# Designing a minibinder for a STAS/SEC14 domain protein

The target is a STAS/SEC14 domain-containing protein from Flavobacteriaceae.

Target sequence: MSTTIKLNFCSLEIFKKNKIVIGTVNEGVHLTPELSETIVLTVFKHLGDYPMVYITNRINSYSIDPTLYTNISKIKNIIGFGVVCNKTRKTEISEIEKLFYKNKFKLFETMDNAMFWAIKTLEHNAIRAQIS

Starting binder sequence: HKKTPNERMLDLHLEEVANDPEARKLKKKYQKFRKEFFKVSKELKKDPGSKKLQKERKKARKNFKEGVKKYFDYLDKNPGMFFSKVRRKMQ

Backbone model:
Amino acid sequence: MSTTIKLNFCSLEIFKKNKIVIGTVNEGVHLTPELSETIVLTVFKHLGDYPMVYITNRINSYSIDPTLYTNISKIKNIIGFGVVCNKTRKTEISEIEKLFYKNKFKLFETMDNAMFWAIKTLEHNAIRAQIS
Amino acid sequence: HKKTPNERMLDLHLEEVANDPEARKLKKKYQKFRKEFFKVSKELKKDPGSKKLQKERKKARKNFKEGVKKYFDYLDKNPGMFFSKVRRKMQ
């Protein structure tokens, strides 16, 4: 089951059991470090610091202050950062996100693909801890 | 409470993997290797200097790791099959 949290600038669908968050930023928003911190704190309130996957559902046009990536790239418990966007919305933002998230980053054309990836990523991470 | 589309999608993906015969077979196999690895690891804690148990743990760990790799390789090579089943049920 999920809990949907509506903030002034985005909505977050939080799957507490599965450790998946789907965020949708509203049309026309300028995403600042302060706004991204609100997302981080809201997610932490519900998930704590367990390994988790964040998926941004990029269906709206919005802008980002790129200085926010220095803060959010330090979040240790995000083991996957997924972006869902159609072919016409691939942007410079995705290039910047790829740079900061590296092997944790993945682009998808559908939420279906992103969700399957998130499930596999989390299951694999949990098993790797057992192998050690 | 009516499930959201994303809740239905998540539940269907989990169900389709759980019900796929090859995925089940591969998962049961790595789970068997996991049990063997944990068993040897527990015995080694009781006798840490045992060269025999150290060698057995190393082999059991290799088998577990290889079993996990085969499972995720299968899931990664067959994503279209799972997506088609989920999309059909979402409609």

All structures, and all verdicts on whether a mutation strengthens, weakens or preserves binding, are computed rather than measured.

## Design 1

Problem: The starting binder is the first template, the best design so far. This variant has isoleucine in place of Leu10, which in helix 1 packs against the target's Phe15, Asn18, Met115 and Ile119. Which is predicted to bind more tightly, variant or template?

Solution: The template is, and it stays. Isoleucine reaches the same residues, but the binder's Leu14 loses touch with target Ile119. Branching nearer the backbone may suit this hydrophobic patch less well.

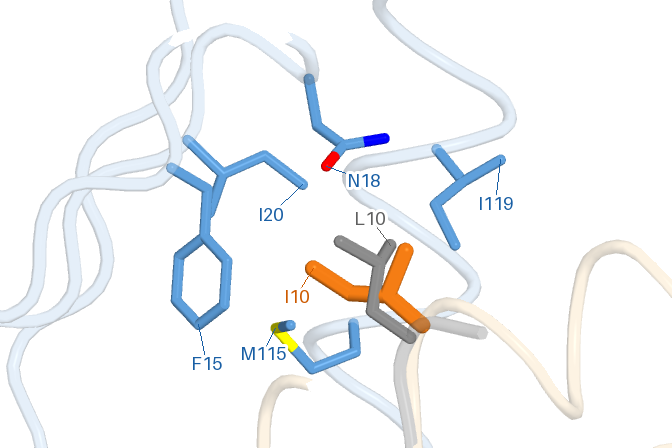
Isoleucine in place of Leu10 near target Phe15, Met115 and Ile119, with the old side chain gray, the new one orange and target residues blue. Each close-up shows one of several predicted models, with close polar atoms joined by dashes; the discussion ignores those that don't recur across predictions.

## Design 2

Problem: Helix 3 takes leucine in place of Val86, which grazes target Asp112, and methionine in place of Arg87, which has no stable target contact. True or false: these mutations boost predicted affinity.

Solution: False; predicted affinity falls sharply, and both are discarded. Neither new residue keeps contact with the target, and the contacts do not explain the loss.

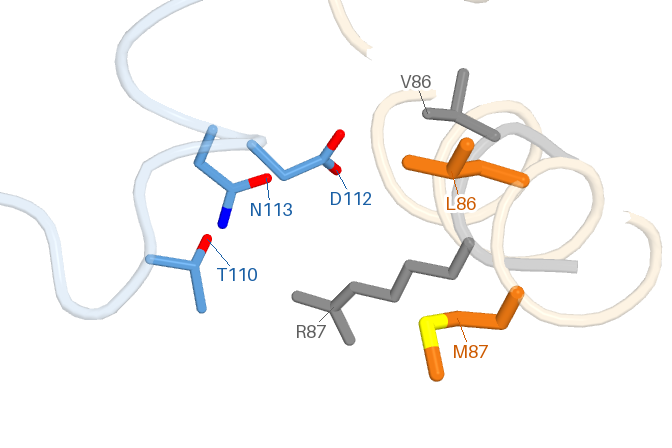
Leucine in place of Val86 and methionine in place of Arg87, with target Thr110, Asp112 and Asn113.

## Design 3

Problem: Judge leucine in place of Phe37, a helix 2 residue resting against target Ile131. Does predicted binding drop?

Solution: No, it holds steady, and the template stays. Leucine only brushes target Gln130 and Ile131, while the binder's Arg34 and Tyr71 gain contacts. The ring appears dispensable.

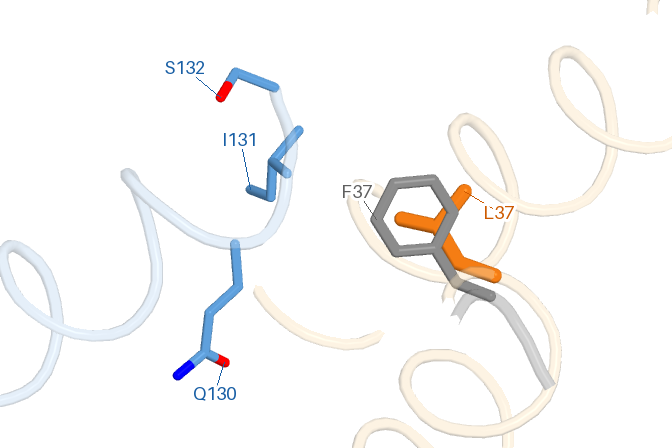
Leucine in place of Phe37, with target Gln130, Ile131 and Ser132.

## Design 4

Problem: This variant has glutamine in place of Lys3, a loop residue with no lasting target contact, and alanine in place of Arg57, which skims target Ser132 from helix 3. Which has the higher predicted affinity, variant or template?

Solution: Neither; they look equivalent, so the template remains. Neither replacement engages the target, and the original charges probably contribute little.

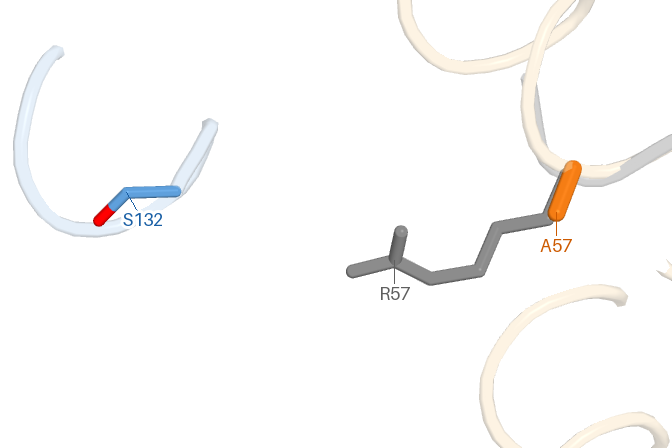
Alanine in place of Arg57, with target Ser132.

## Design 5

Problem: The binder's Phe72, in helix 3, lies against target Lys120, Glu123, His124 and Ile127. True or false: glutamine in place of Phe72 raises predicted affinity.

Solution: False; predicted affinity goes down steeply, and the mutation is dropped. Glutamine retains only His124, and the binder's Arg61 loses its hydrogen bond to the backbone of target Ile131. A flexible polar side chain probably cannot cover this surface as a broad ring does.

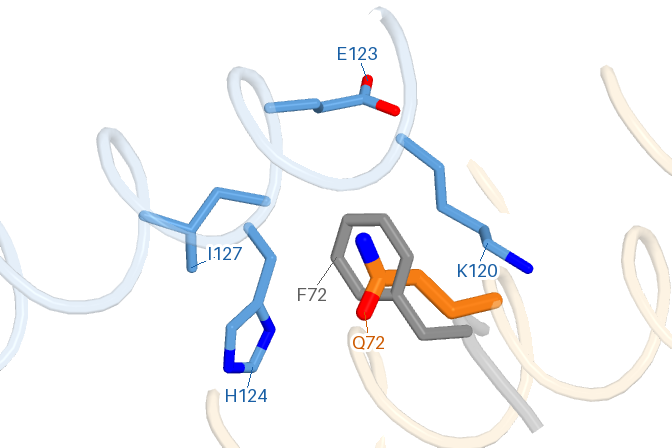
Glutamine in place of Phe72, with target Lys120, Glu123, His124 and Ile127.

## Design 6

Problem: Judge isoleucine in place of Lys65, which touches target Ile131 from helix 3. Does modelled binding weaken?

Solution: No, it stays level, and the template is retained. Isoleucine makes the same contact, suggesting that lysine's carbon chain already supplies enough nonpolar surface.

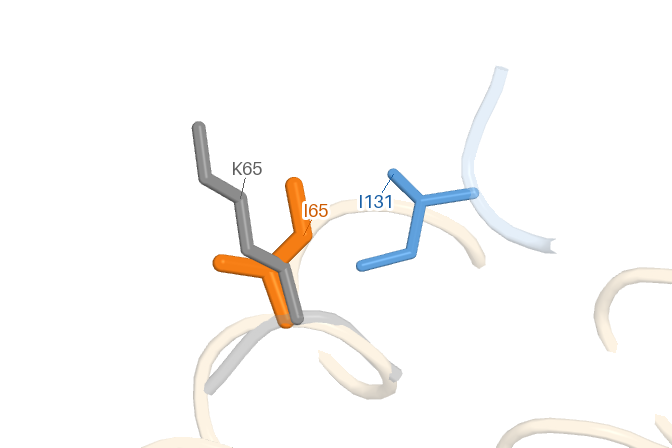
Isoleucine in place of Lys65, with target Ile131.

## Design 7

Problem: The binder takes arginine in place of Leu10, on the target's Phe15, Met115 and Ile119 patch, and isoleucine in place of Leu75, which meets target Lys120 from helix 3. Is the variant or the template expected to bind more tightly?

Solution: The template, by a wide margin, so it stays. Arg10 keeps leucine's partners and hydrogen-bonds to target Asn18, while Ile75 adds target Phe116. However, the binder's Leu14 and Phe83 lose contacts. Placing a charge on a hydrophobic patch is a plausible cost, though the mutations' effects cannot be separated.

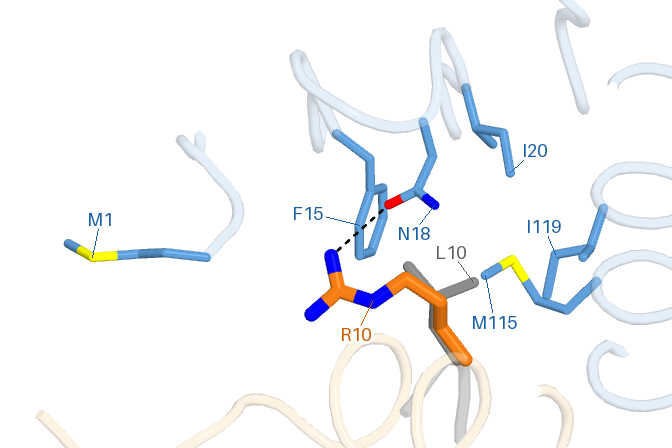
Arginine in place of Leu10, with target Phe15, Asn18, Met115 and Ile119.

## Design 8

Problem: This design has tryptophan in place of Met9, which packs on target Met111, Asp112 and Met115 from helix 1, and tyrosine in place of Arg34, which hydrogen-bonds to target Gln130 from helix 2. True or false: predicted affinity improves.

Solution: False; it falls a long way, and neither mutation is kept. Trp9 hydrogen-bonds to Asp112 and reaches target Phe116 but leaves Met111. Tyr34 trades the hydrogen bond for packing on target Gln130 and Ile131. The binder's His13 loses its bonds to Asp112, and its Val17 loses Phe116. Tryptophan may crowd helix 1, but either mutation could be responsible.

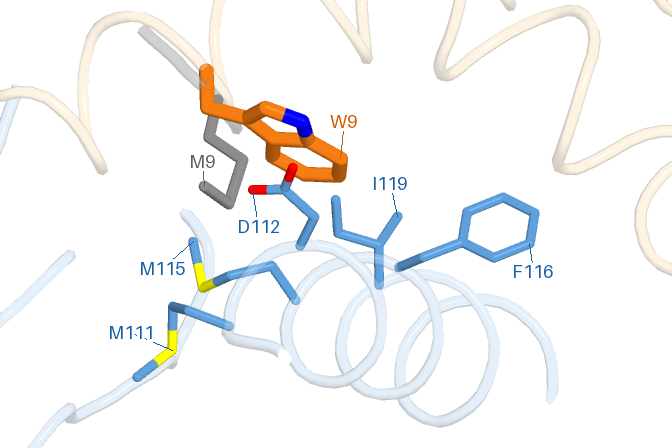
Tryptophan in place of Met9, with target Met111, Asp112, Met115 and Phe116.

## Design 9

Problem: Judge glutamate in place of Lys27, which forms a salt bridge from helix 2 to target Glu123. Does computed binding drop?

Solution: Yes, it drops, and the template stands. Glu27 sits close to Glu123, so repulsion between like charges is the likely cause.

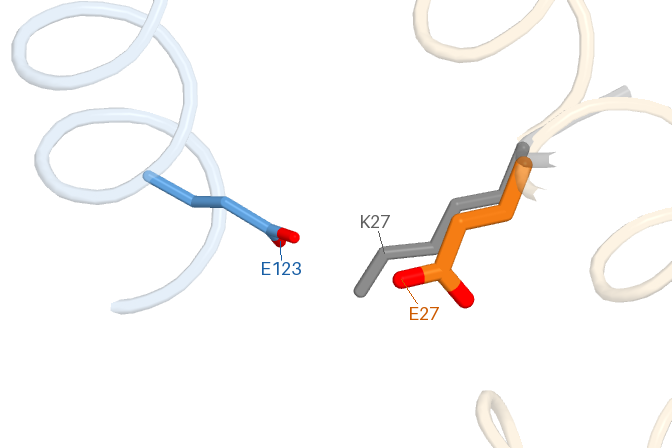
Glutamate in place of Lys27, with target Glu123.

## Design 10

Problem: The binder's Thr4, in the loop before helix 1, hydrogen-bonds to target Glu13. Compare the template with a variant carrying aspartate in place of Thr4: which is predicted to bind more tightly?

Solution: The template is far ahead and is kept. Aspartate loses the bond and brings a negative charge near Glu13, while the binder's Glu7 shifts its contacts. Repulsion probably unsettles this end of the interface.

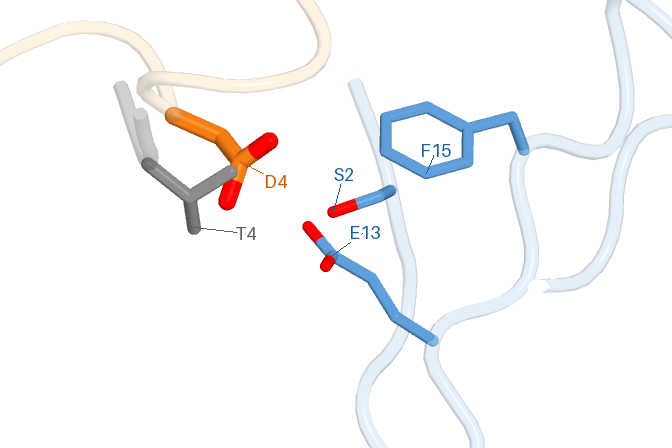
Aspartate in place of Thr4, with target Ser2, Glu13 and Phe15.

## Design 11

Problem: The binder's His13, in helix 1, hydrogen-bonds to the side chain and backbone of target Asp112 and packs on target Phe116 and Ile119. True or false: leucine in place of His13 boosts predicted affinity.

Solution: True, predicted affinity goes up, and this design becomes the template. Leucine gives up the hydrogen bonds, keeps Phe116 and Ile119, and adds target Met115. Nonpolar packing seems worth more here than the polar bonds.

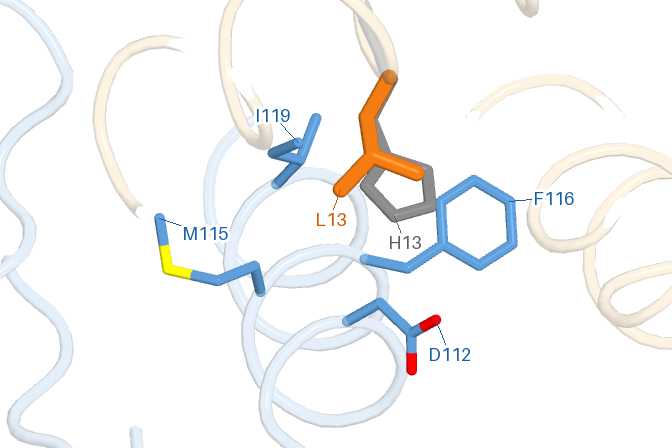
Leucine in place of His13, with target Asp112, Met115, Phe116 and Ile119.

## Design 12

Problem: Judge two helix 3 mutations: tyrosine in place of Phe72, which covers target Lys120, Glu123, His124 and Ile127, and serine in place of Pro79, which touches target Phe116. Does predicted binding drop?

Solution: No, it holds steady, and the Leu13 template stays. Tyr72 keeps most of the ring's packing and hydrogen-bonds to Glu123, while Ser79 still meets Phe116. The binder's Leu10 and Leu13 lose some packing, which may offset any gain.

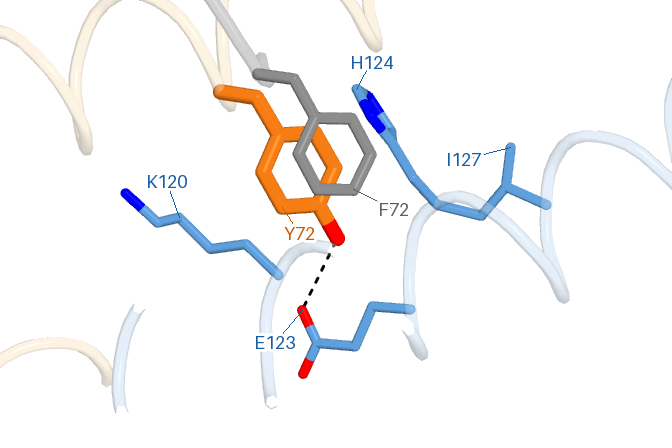
Tyrosine in place of Phe72, with target Lys120, Glu123, His124 and Ile127.

## Design 13

Problem: The variant has phenylalanine in place of Leu13, which contacts target Met115, Phe116 and Ile119, and aspartate in place of Pro79, beside target Phe116. Which is modelled as the tighter binder, variant or template?

Solution: The variant, which becomes the template with both mutations. Phe13 keeps leucine's partners and extends to target Asp112, while Asp79 still touches Phe116. The binder's Asn6 gains Met115, and its Phe83 loses Asp112. The larger ring may fill the patch better, though neither mutation is tested alone.

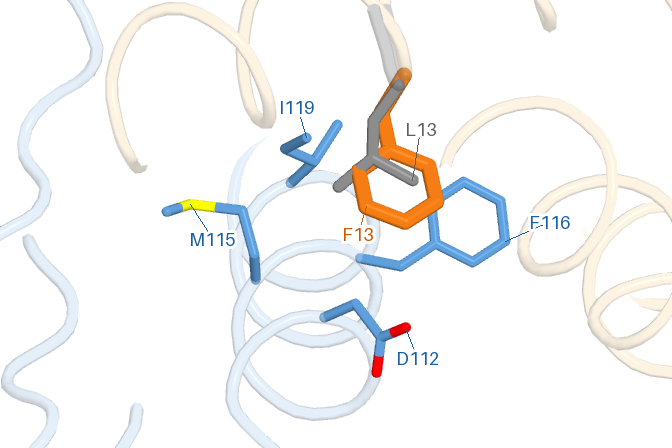
Phenylalanine in place of Leu13, with target Asp112, Met115, Phe116 and Ile119.

## Design 14

Problem: The binder's Lys27 pairs with target Glu123. True or false: valine in place of Lys27 increases computed affinity.

Solution: False; computed affinity stays level, and the template is unchanged. Valine makes no lasting target contact, but the binder's Tyr71 now packs on and hydrogen-bonds to Glu123, perhaps compensating. The salt bridge looks optional, which supports repulsion as the trouble in design 9.

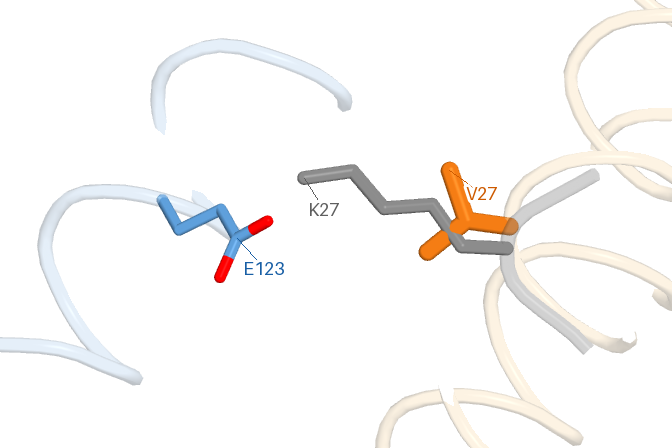
Valine in place of Lys27, with target Glu123.

## Design 15

Problem: Helix 1 takes phenylalanine in place of Asn6, which hydrogen-bonds to target Glu13 and touches target Phe15, Ile22 and Met115. It also takes alanine in place of Phe13, which spans target Asp112, Met115, Phe116 and Ile119. Does predicted binding drop?

Solution: Yes, heavily, and both mutations are rejected. Phe6 adds target Met111, but the binder's positions 4 and 6 both lose their bonds to Glu13. Ala13 reaches only Phe116. Lost polar anchoring and an underfilled hydrophobic patch could each contribute.

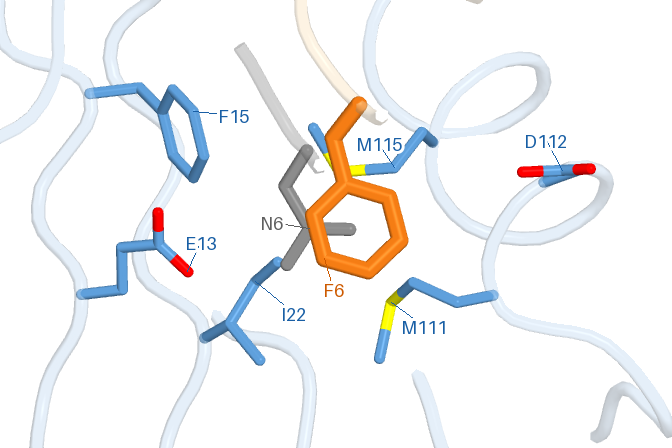
Phenylalanine in place of Asn6, with target Glu13, Phe15, Ile22, Met111 and Met115.

## Design 16

Problem: The variant has tyrosine in place of Phe37, next to target Ile131, and leucine in place of Phe83, which lies on target Asn113 and Phe116 from helix 3. Is the variant or the template predicted to bind more tightly?

Solution: Neither; they look alike, and the template stays. Tyr37 adds hydrogen bonds to the backbone of target Ile131 and Ser132, while the binder's Arg57 loses one to Ser132. Leu83 exchanges Phe116 for target Asp112. The gains and losses may cancel.

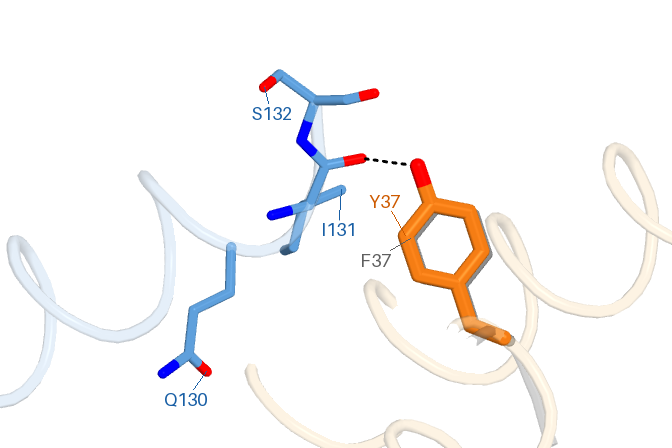
Tyrosine in place of Phe37, with target Gln130, Ile131 and Ser132.

## What this target wants

The best overall is design 13, with phenylalanine in place of His13 and aspartate in place of Pro79. It is predicted to bind far better than the starting binder, and its interface is modelled with confidence.

Final binder sequence: HKKTPNERMLDLFLEEVANDPEARKLKKKYQKFRKEFFKVSKELKKDPGSKKLQKERKKARKNFKEGVKKYFDYLDKNDGMFFSKVRRKMQ

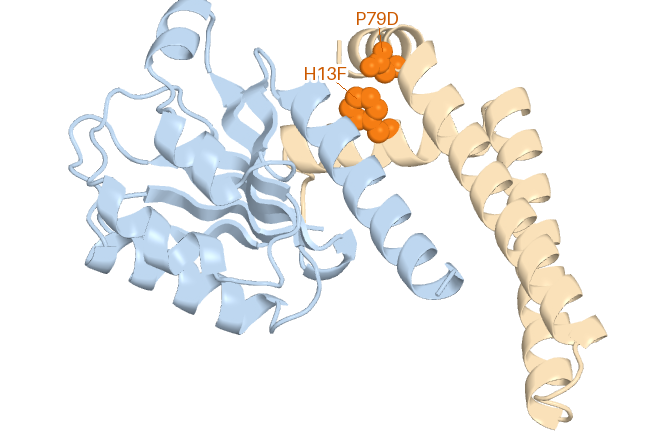
The final complex, with the target pale blue, the binder pale orange and the side chains that differ from the start as orange spheres.

The predictions favor hydrophobic side chains from helix 1 over the target's Phe15, Met115, Phe116 and Ile119: leucine at binder position 10 and a large nonpolar residue at 13, with phenylalanine in the best design. They also favor an aromatic ring at binder position 72, against the target surface from Lys120 to Ile127. Uncharged hydrogen-bond donors at binder positions 4 and 6 appear to suit target Glu13, with the clearer evidence for Thr4. Binder positions 37 and 65, near target Ile131, are more forgiving.

The predictions disfavor acidic residues at binder positions 4 and 27, which face target glutamates, as well as isoleucine at 10 and glutamine at 72. Tryptophan at 9, arginine at 10 and alanine at 13 also call for caution, although each appears only alongside another mutation.